User: The target is a DUF7344 domain-containing protein from Haloarculaceae.

Target sequence: MERDDEGLTEDRIFTLLSMGRRRELLRAVDRLGGEATVGDVTNEIVTGEHGTDAGARARKTVYVSLHQTHLPRLVESGALVHDVHEKTVHLTERGDVLLAYLRFDPTAERAGLLSRVLRPGGRNRAK

Starting minibinder: QKEISRADLEAILAELRAYKYRGNYKEGIREFKRFLKNFPDAKPYFDFEDFFDEEDDDEELRELDLILAIVFLEELLA

Advisor: All structures and binding changes here are computed rather than measured, reflecting how a structure prediction model judges each variant's interface.

User: Do the binder swaps D47→S and F51→V give a stronger or weaker binder than the start, our first reference?

Advisor: A weaker one, by prediction. In the reference, loop residue D47 hydrogen-bonds to target Y63, while F51 rests against target K60 and Y63 and makes a backbone hydrogen bond to K60. The smaller replacements may lack the reach, but this design has no reliable pose, and neither swap can be blamed individually.

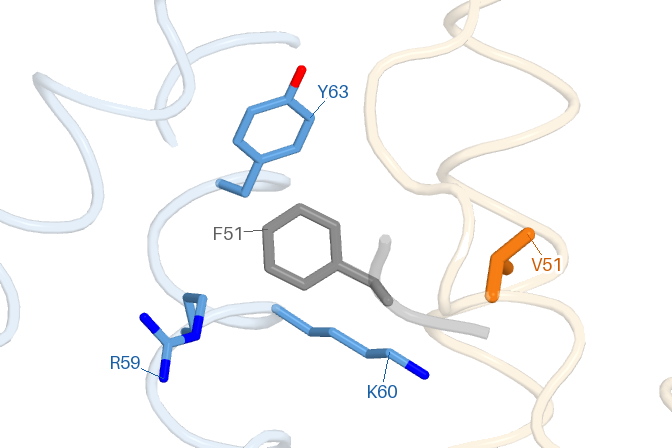
F51→V laid onto the earlier design's pose near target R59, K60 and Y63, with the old side chain gray, the new one orange and target residues blue. Here and below, any dashes link polar atoms that lie close in one sampled model; some don't hold up in repeat predictions, and the text doesn't count them.

User: Is F72→Y beneficial, detrimental or neutral?

Advisor: Detrimental, the model predicts. F72, on the binder's fourth helix, sits against target Y63, H67 and K87. An added hydroxyl may be hard to accommodate there, though the variant's placement is too uncertain to tell.

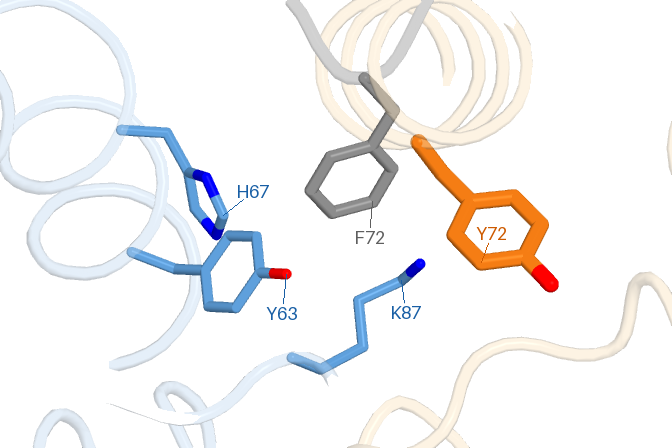
F72→Y with target Y63, H67 and K87.

User: Does Y45→F compromise binding?

Advisor: No, it is predicted to roughly match the reference, which stays. Either ring, on the binder's third helix, leans on target H85 while the backbone hydrogen-bonds to target K87. The hydroxyl appears dispensable.

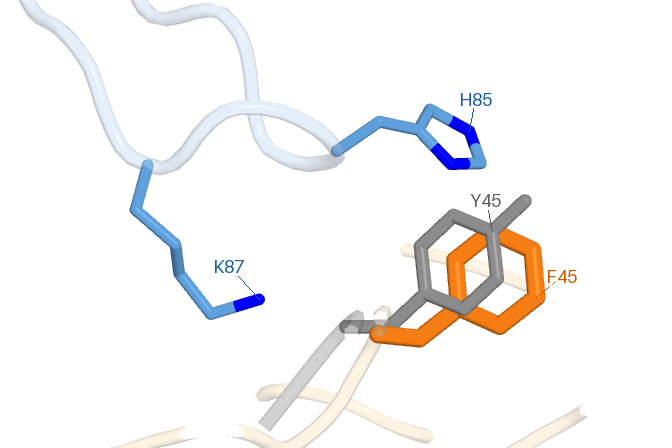
Y45→F with target H85 and K87.

User: Does L68→I make a stronger binder or a weaker one?

Advisor: A stronger one in the prediction, so it becomes the reference. Leucine on the fourth helix touches target Y63 and V64, and isoleucine also reaches target K60. Binder F48 gains contact with target R59 and K60, and binder E75 with K87, while packing on target H85, R57 and Q68 is lost elsewhere. Isoleucine branches closer to the backbone, which may seat the binder better against the target helix.

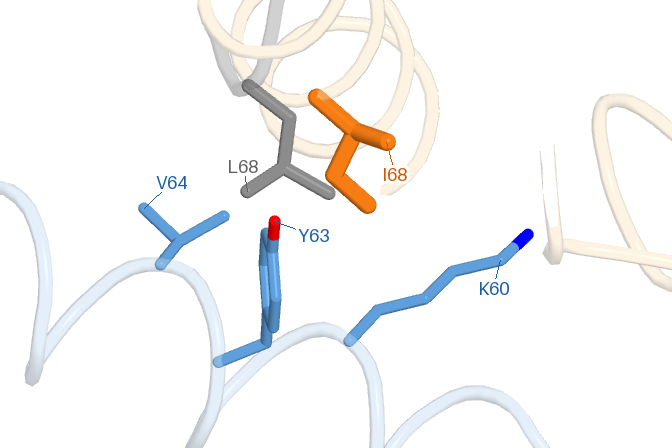
L68→I with target K60, Y63 and V64.

User: Which label fits Y45→A: beneficial, detrimental or neutral?

Advisor: Neutral, as computed, so it is not kept. In this reference Y45 only grazes target K87, and alanine does likewise. Binder A78 loses a backbone hydrogen bond to target H85, but the ring itself seems to contribute little.

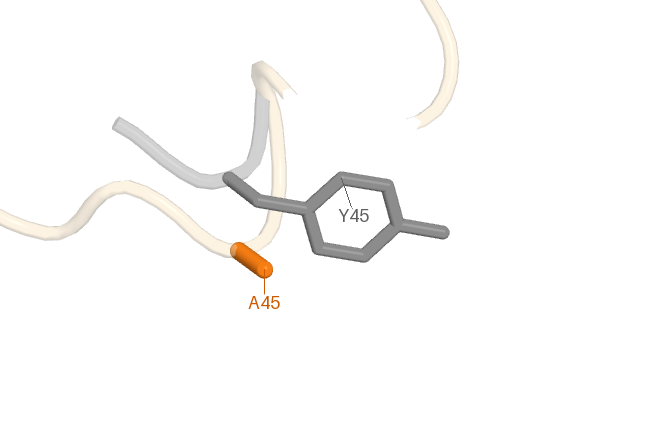
Y45→A, with no target residue close enough to draw.

User: Does D50→A compromise binding?

Advisor: Yes, the prediction is that it does. Binder D50 makes a backbone hydrogen bond to target K60, whereas alanine has no lasting contact. Neighboring F48 also comes away from target R59, K60 and Y63. Since alanine has the same backbone groups, aspartate probably helps by shaping the loop.

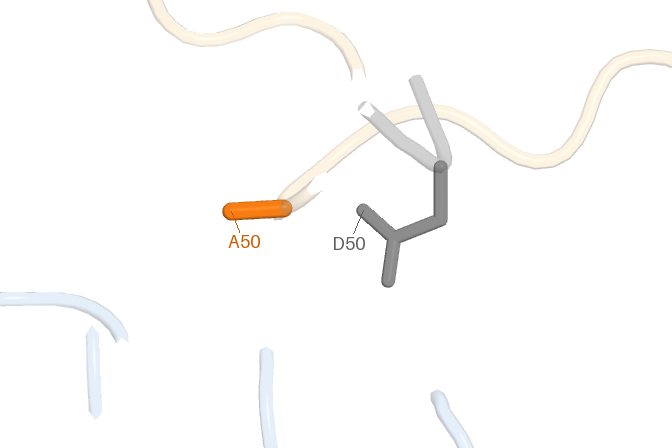
D50→A, with the old binder laid onto the new pose and no target residue close enough to draw.

User: With E49→I and V71→I together, is binding stronger or weaker?

Advisor: Stronger, as modelled, and both enter the reference. Loop residue E49 has no consistent partner, while isoleucine lies against target K60, whose long carbon chain offers nonpolar surface. On the fourth helix, V71 touches target Y63 and H67, and I71 only H67.

Binder F48 gains a backbone hydrogen bond to target R59, and E75 a hydrogen bond to target H67, although some packing on target K60, K87 and V84 disappears. The credit cannot be divided between the swaps.

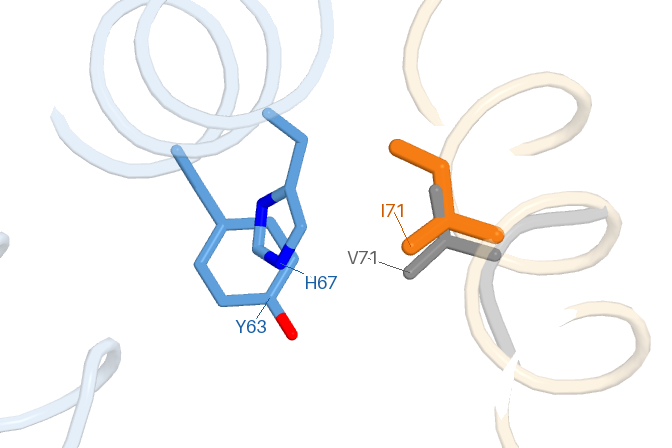
V71→I with target Y63 and H67.

User: Would you call E60→D beneficial, detrimental or neutral?

Advisor: Neutral in the model, so glutamate stays. Binder E60, on the fourth helix, forms a salt bridge with target R57, which the shorter aspartate only brushes. That bridge seems expendable, perhaps because binder D58 also pairs with R57.

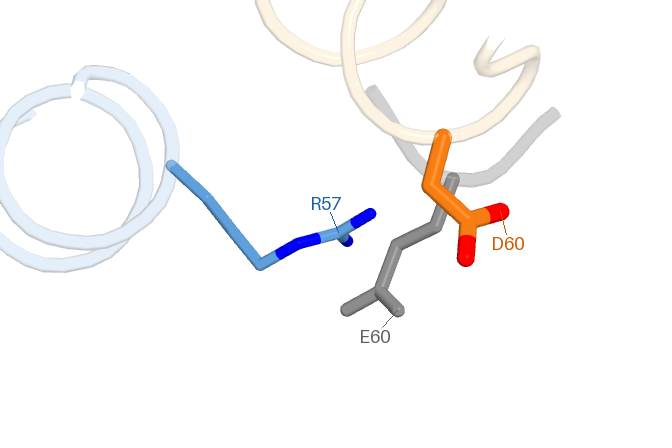
E60→D with target R57.

User: Is binding compromised by N24→Q?

Advisor: No, it is expected to stay about level, and the reference is unchanged. Neither amide at this binder loop position holds a contact with the target, so the extra length probably matters little.

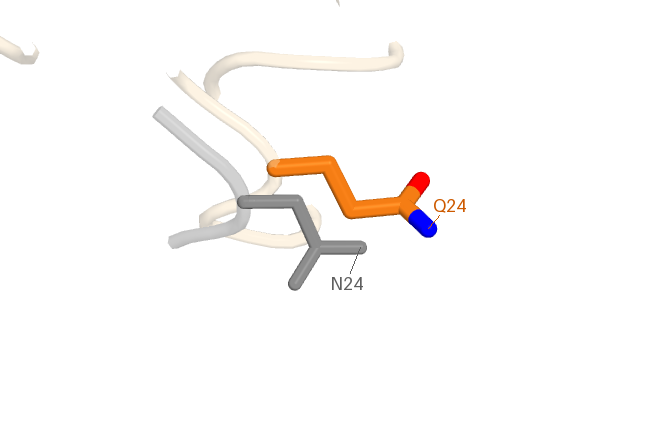
N24→Q, with no target residue close enough to draw.

User: Does E75→L strengthen or weaken binding?

Advisor: It weakens predicted binding. E75, late in the binder's fourth helix, hydrogen-bonds to target H67, forms a salt bridge with K87 and touches V84. Leucine contacts target H82 and V84 but can make neither polar interaction, which suggests that nonpolar packing is a poor substitute here.

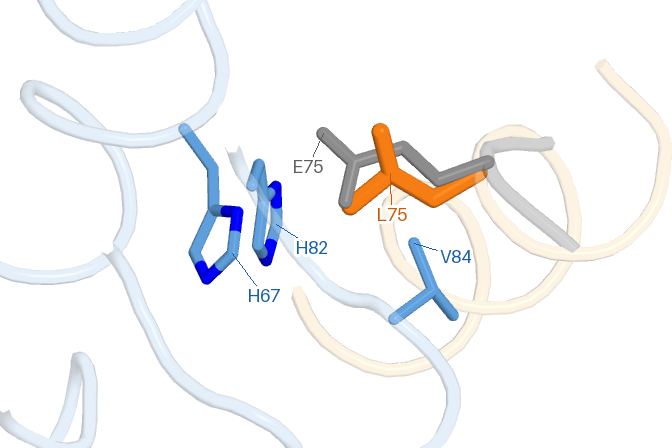
E75→L with target H67, H82 and V84, the old binder laid onto the new pose.

User: Taken together, are R17→Q, F52→T and E75→Q beneficial, detrimental or neutral?

Advisor: Detrimental, according to the prediction. Binder position 17, on the first helix, has no stable target contact either way. Loop residue F52 has none either, while threonine hydrogen-bonds to target K60. Q75 rests on target K87 but gives up glutamate's salt bridge and its contacts with H67 and V84. Binder I71 regains target Y63. The lost polar bonds could matter, as could changes within the binder, but no swap is isolated.

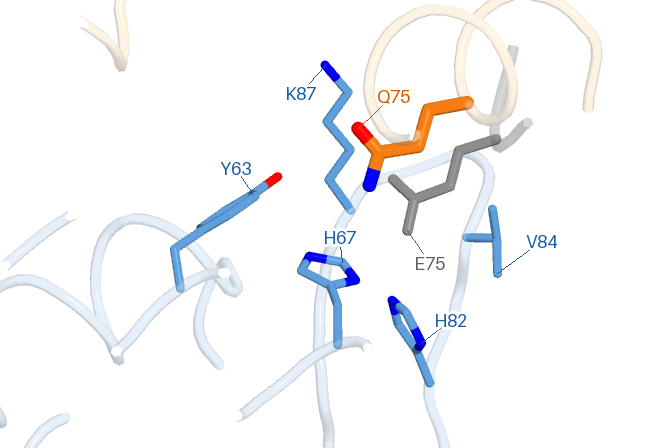
E75→Q with target Y63, H67, H82, V84 and K87.

User: Do F48→Y and E75→K compromise binding?

Advisor: Yes, predicted binding falls sharply. In the binder's loop, Y48 keeps phenylalanine's contact with target Y63 but loses the backbone hydrogen bond to R59. K75 touches target H82 and V84, without glutamate's bonds to H67 and K87. A positive charge near target K87 is plausibly unwelcome, though either swap could be responsible. New backbone bonds from binder P44 and Y45 to K87 do not compensate.

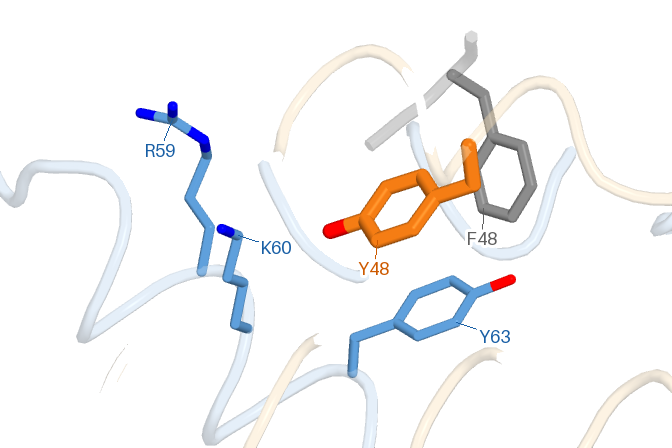
F48→Y with target R59, K60 and Y63, the old binder laid onto the new pose.

User: Is the design with F48→E, E60→L and L64→M stronger or weaker?

Advisor: Much weaker, by prediction. Binder E48 hydrogen-bonds to target Y63 and touches K87, replacing the ring's packing on Y63 and the backbone bond to R59. L60 lies against target R57 without a salt bridge. On the same binder helix, L64 covers target K60, T61 and V64, while methionine misses T61. Binder E75 also loses its bridge to K87. Removing the aromatic ring is a plausible cause, though not a separable one.

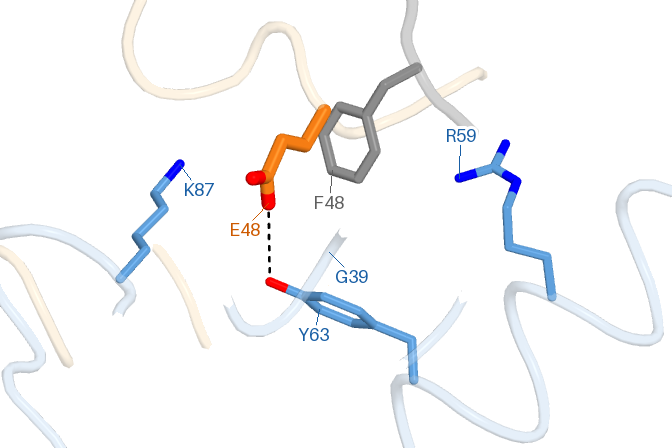
F48→E with target G39, R59, Y63 and K87.

User: What label suits D58→E, L61→F and L64→M: beneficial, detrimental or neutral?

Advisor: Detrimental, as computed. Binder E58, in a loop, preserves the salt bridge to target R57. F61, on the fourth helix, touches R57 as leucine does, and M64 retains target K60, T61 and V64. Binder D56 gains a bridge to R57 as E60 loses one. Such similar contacts do not explain the decline.

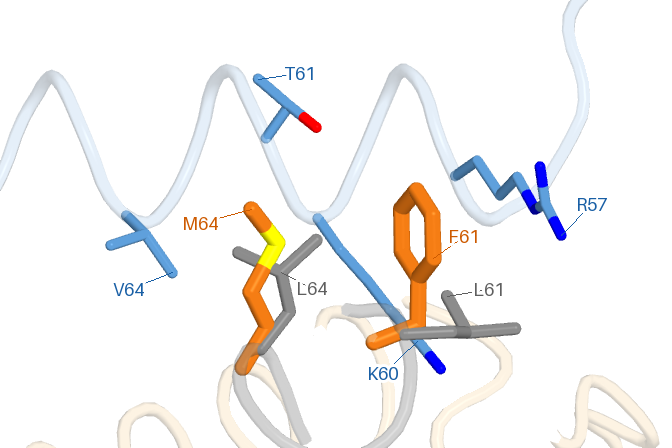
L64→M and L61→F with target R57, K60, T61 and V64.

User: Do K26→R, L61→Q and E75→Q compromise binding?

Advisor: No, they are a predicted improvement, and all join the reference. Binder position 26, on the second helix, makes no sustained target contact before or after. Q61 keeps leucine's contact with target R57, and its amide may suit that charged neighbor. Q75 trades glutamate's interactions for a hydrogen bond to target Y63 and packing on K87.

Binder D47 now supplies a salt bridge to K87, and Y45 a backbone hydrogen bond. F48 regains target K60 but loses its bond to R59. Since E75→Q also appears in a design predicted to be weaker, its value may depend on the accompanying swaps.

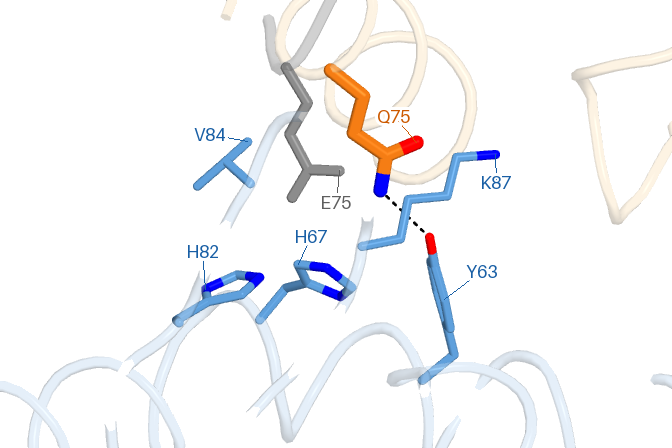
E75→Q with target Y63, H67, H82, V84 and K87.

User: Do F48→E and L64→K give a stronger binder or a weaker one?

Advisor: A far weaker one, the model predicts. Binder F48 rests on target K60 and Y63. Glutamate keeps Y63, adding a hydrogen bond to it and a salt bridge to target K87, but leaves K60. Binder K64 keeps leucine's partners, yet brings positive charge beside target K60, which binder R62 now approaches too. Contacts with target A56, R57 and Y63 are lost elsewhere. Repulsion and the missing ring may both contribute.

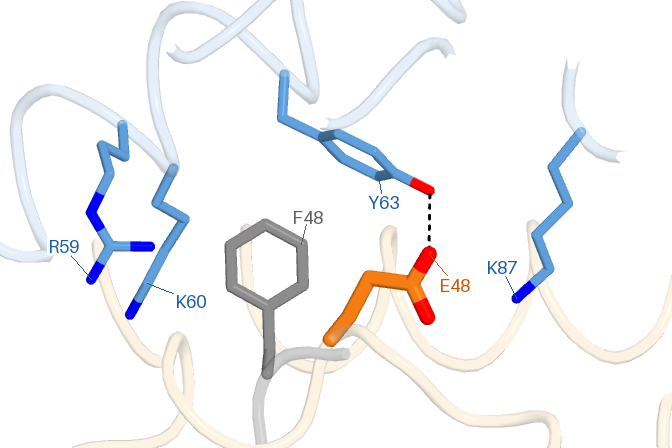
F48→E with target R59, K60, Y63 and K87.

User: Which design is best overall, and what does this target want?

Advisor: The best carries K26→R, E49→I, L61→Q, L68→I, V71→I and E75→Q. It is predicted to bind far better than the start, with a confidently modelled interface.

Its sequence: QKEISRADLEAILAELRAYKYRGNYREGIREFKRFLKNFPDAKPYFDFIDFFDEEDDDEEQRELDLIIAIIFLEQLLA

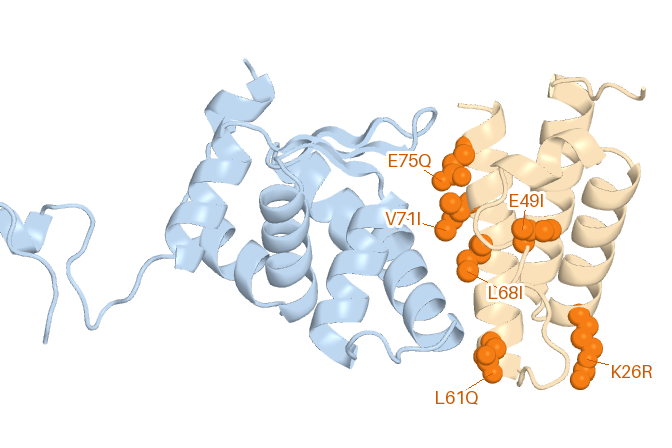
The final complex, target pale blue and binder pale orange, with side chains that differ from the start as orange spheres.

The predictions favor a nonpolar face, binder L64, I67, I68 and I71, against the target helix running from K60 to Q68. Isoleucine at 68 is the only improvement isolated by a single swap. They also favor a binder loop with F48 on target K60 and Y63, F51 on target A56, and D50 apparently supporting its shape.

Around this core, the preferred design pairs acids with the target's positive charges: binder D58 and E60 with R57, D65 with K60, and D47 with K87. Binder position 75 seems to need a hydrogen-bonding glutamate or, in the right setting, glutamine. Binder positions 24 and 45 tolerate the swaps tried.

The predictions argue against tyrosine at binder position 72, alanine at 50 and leucine at 75. Replacing F48, shrinking D47 and F51, putting methionine or lysine at 64, or putting lysine at 75 also looks unfavorable, though that evidence comes only from combined swaps.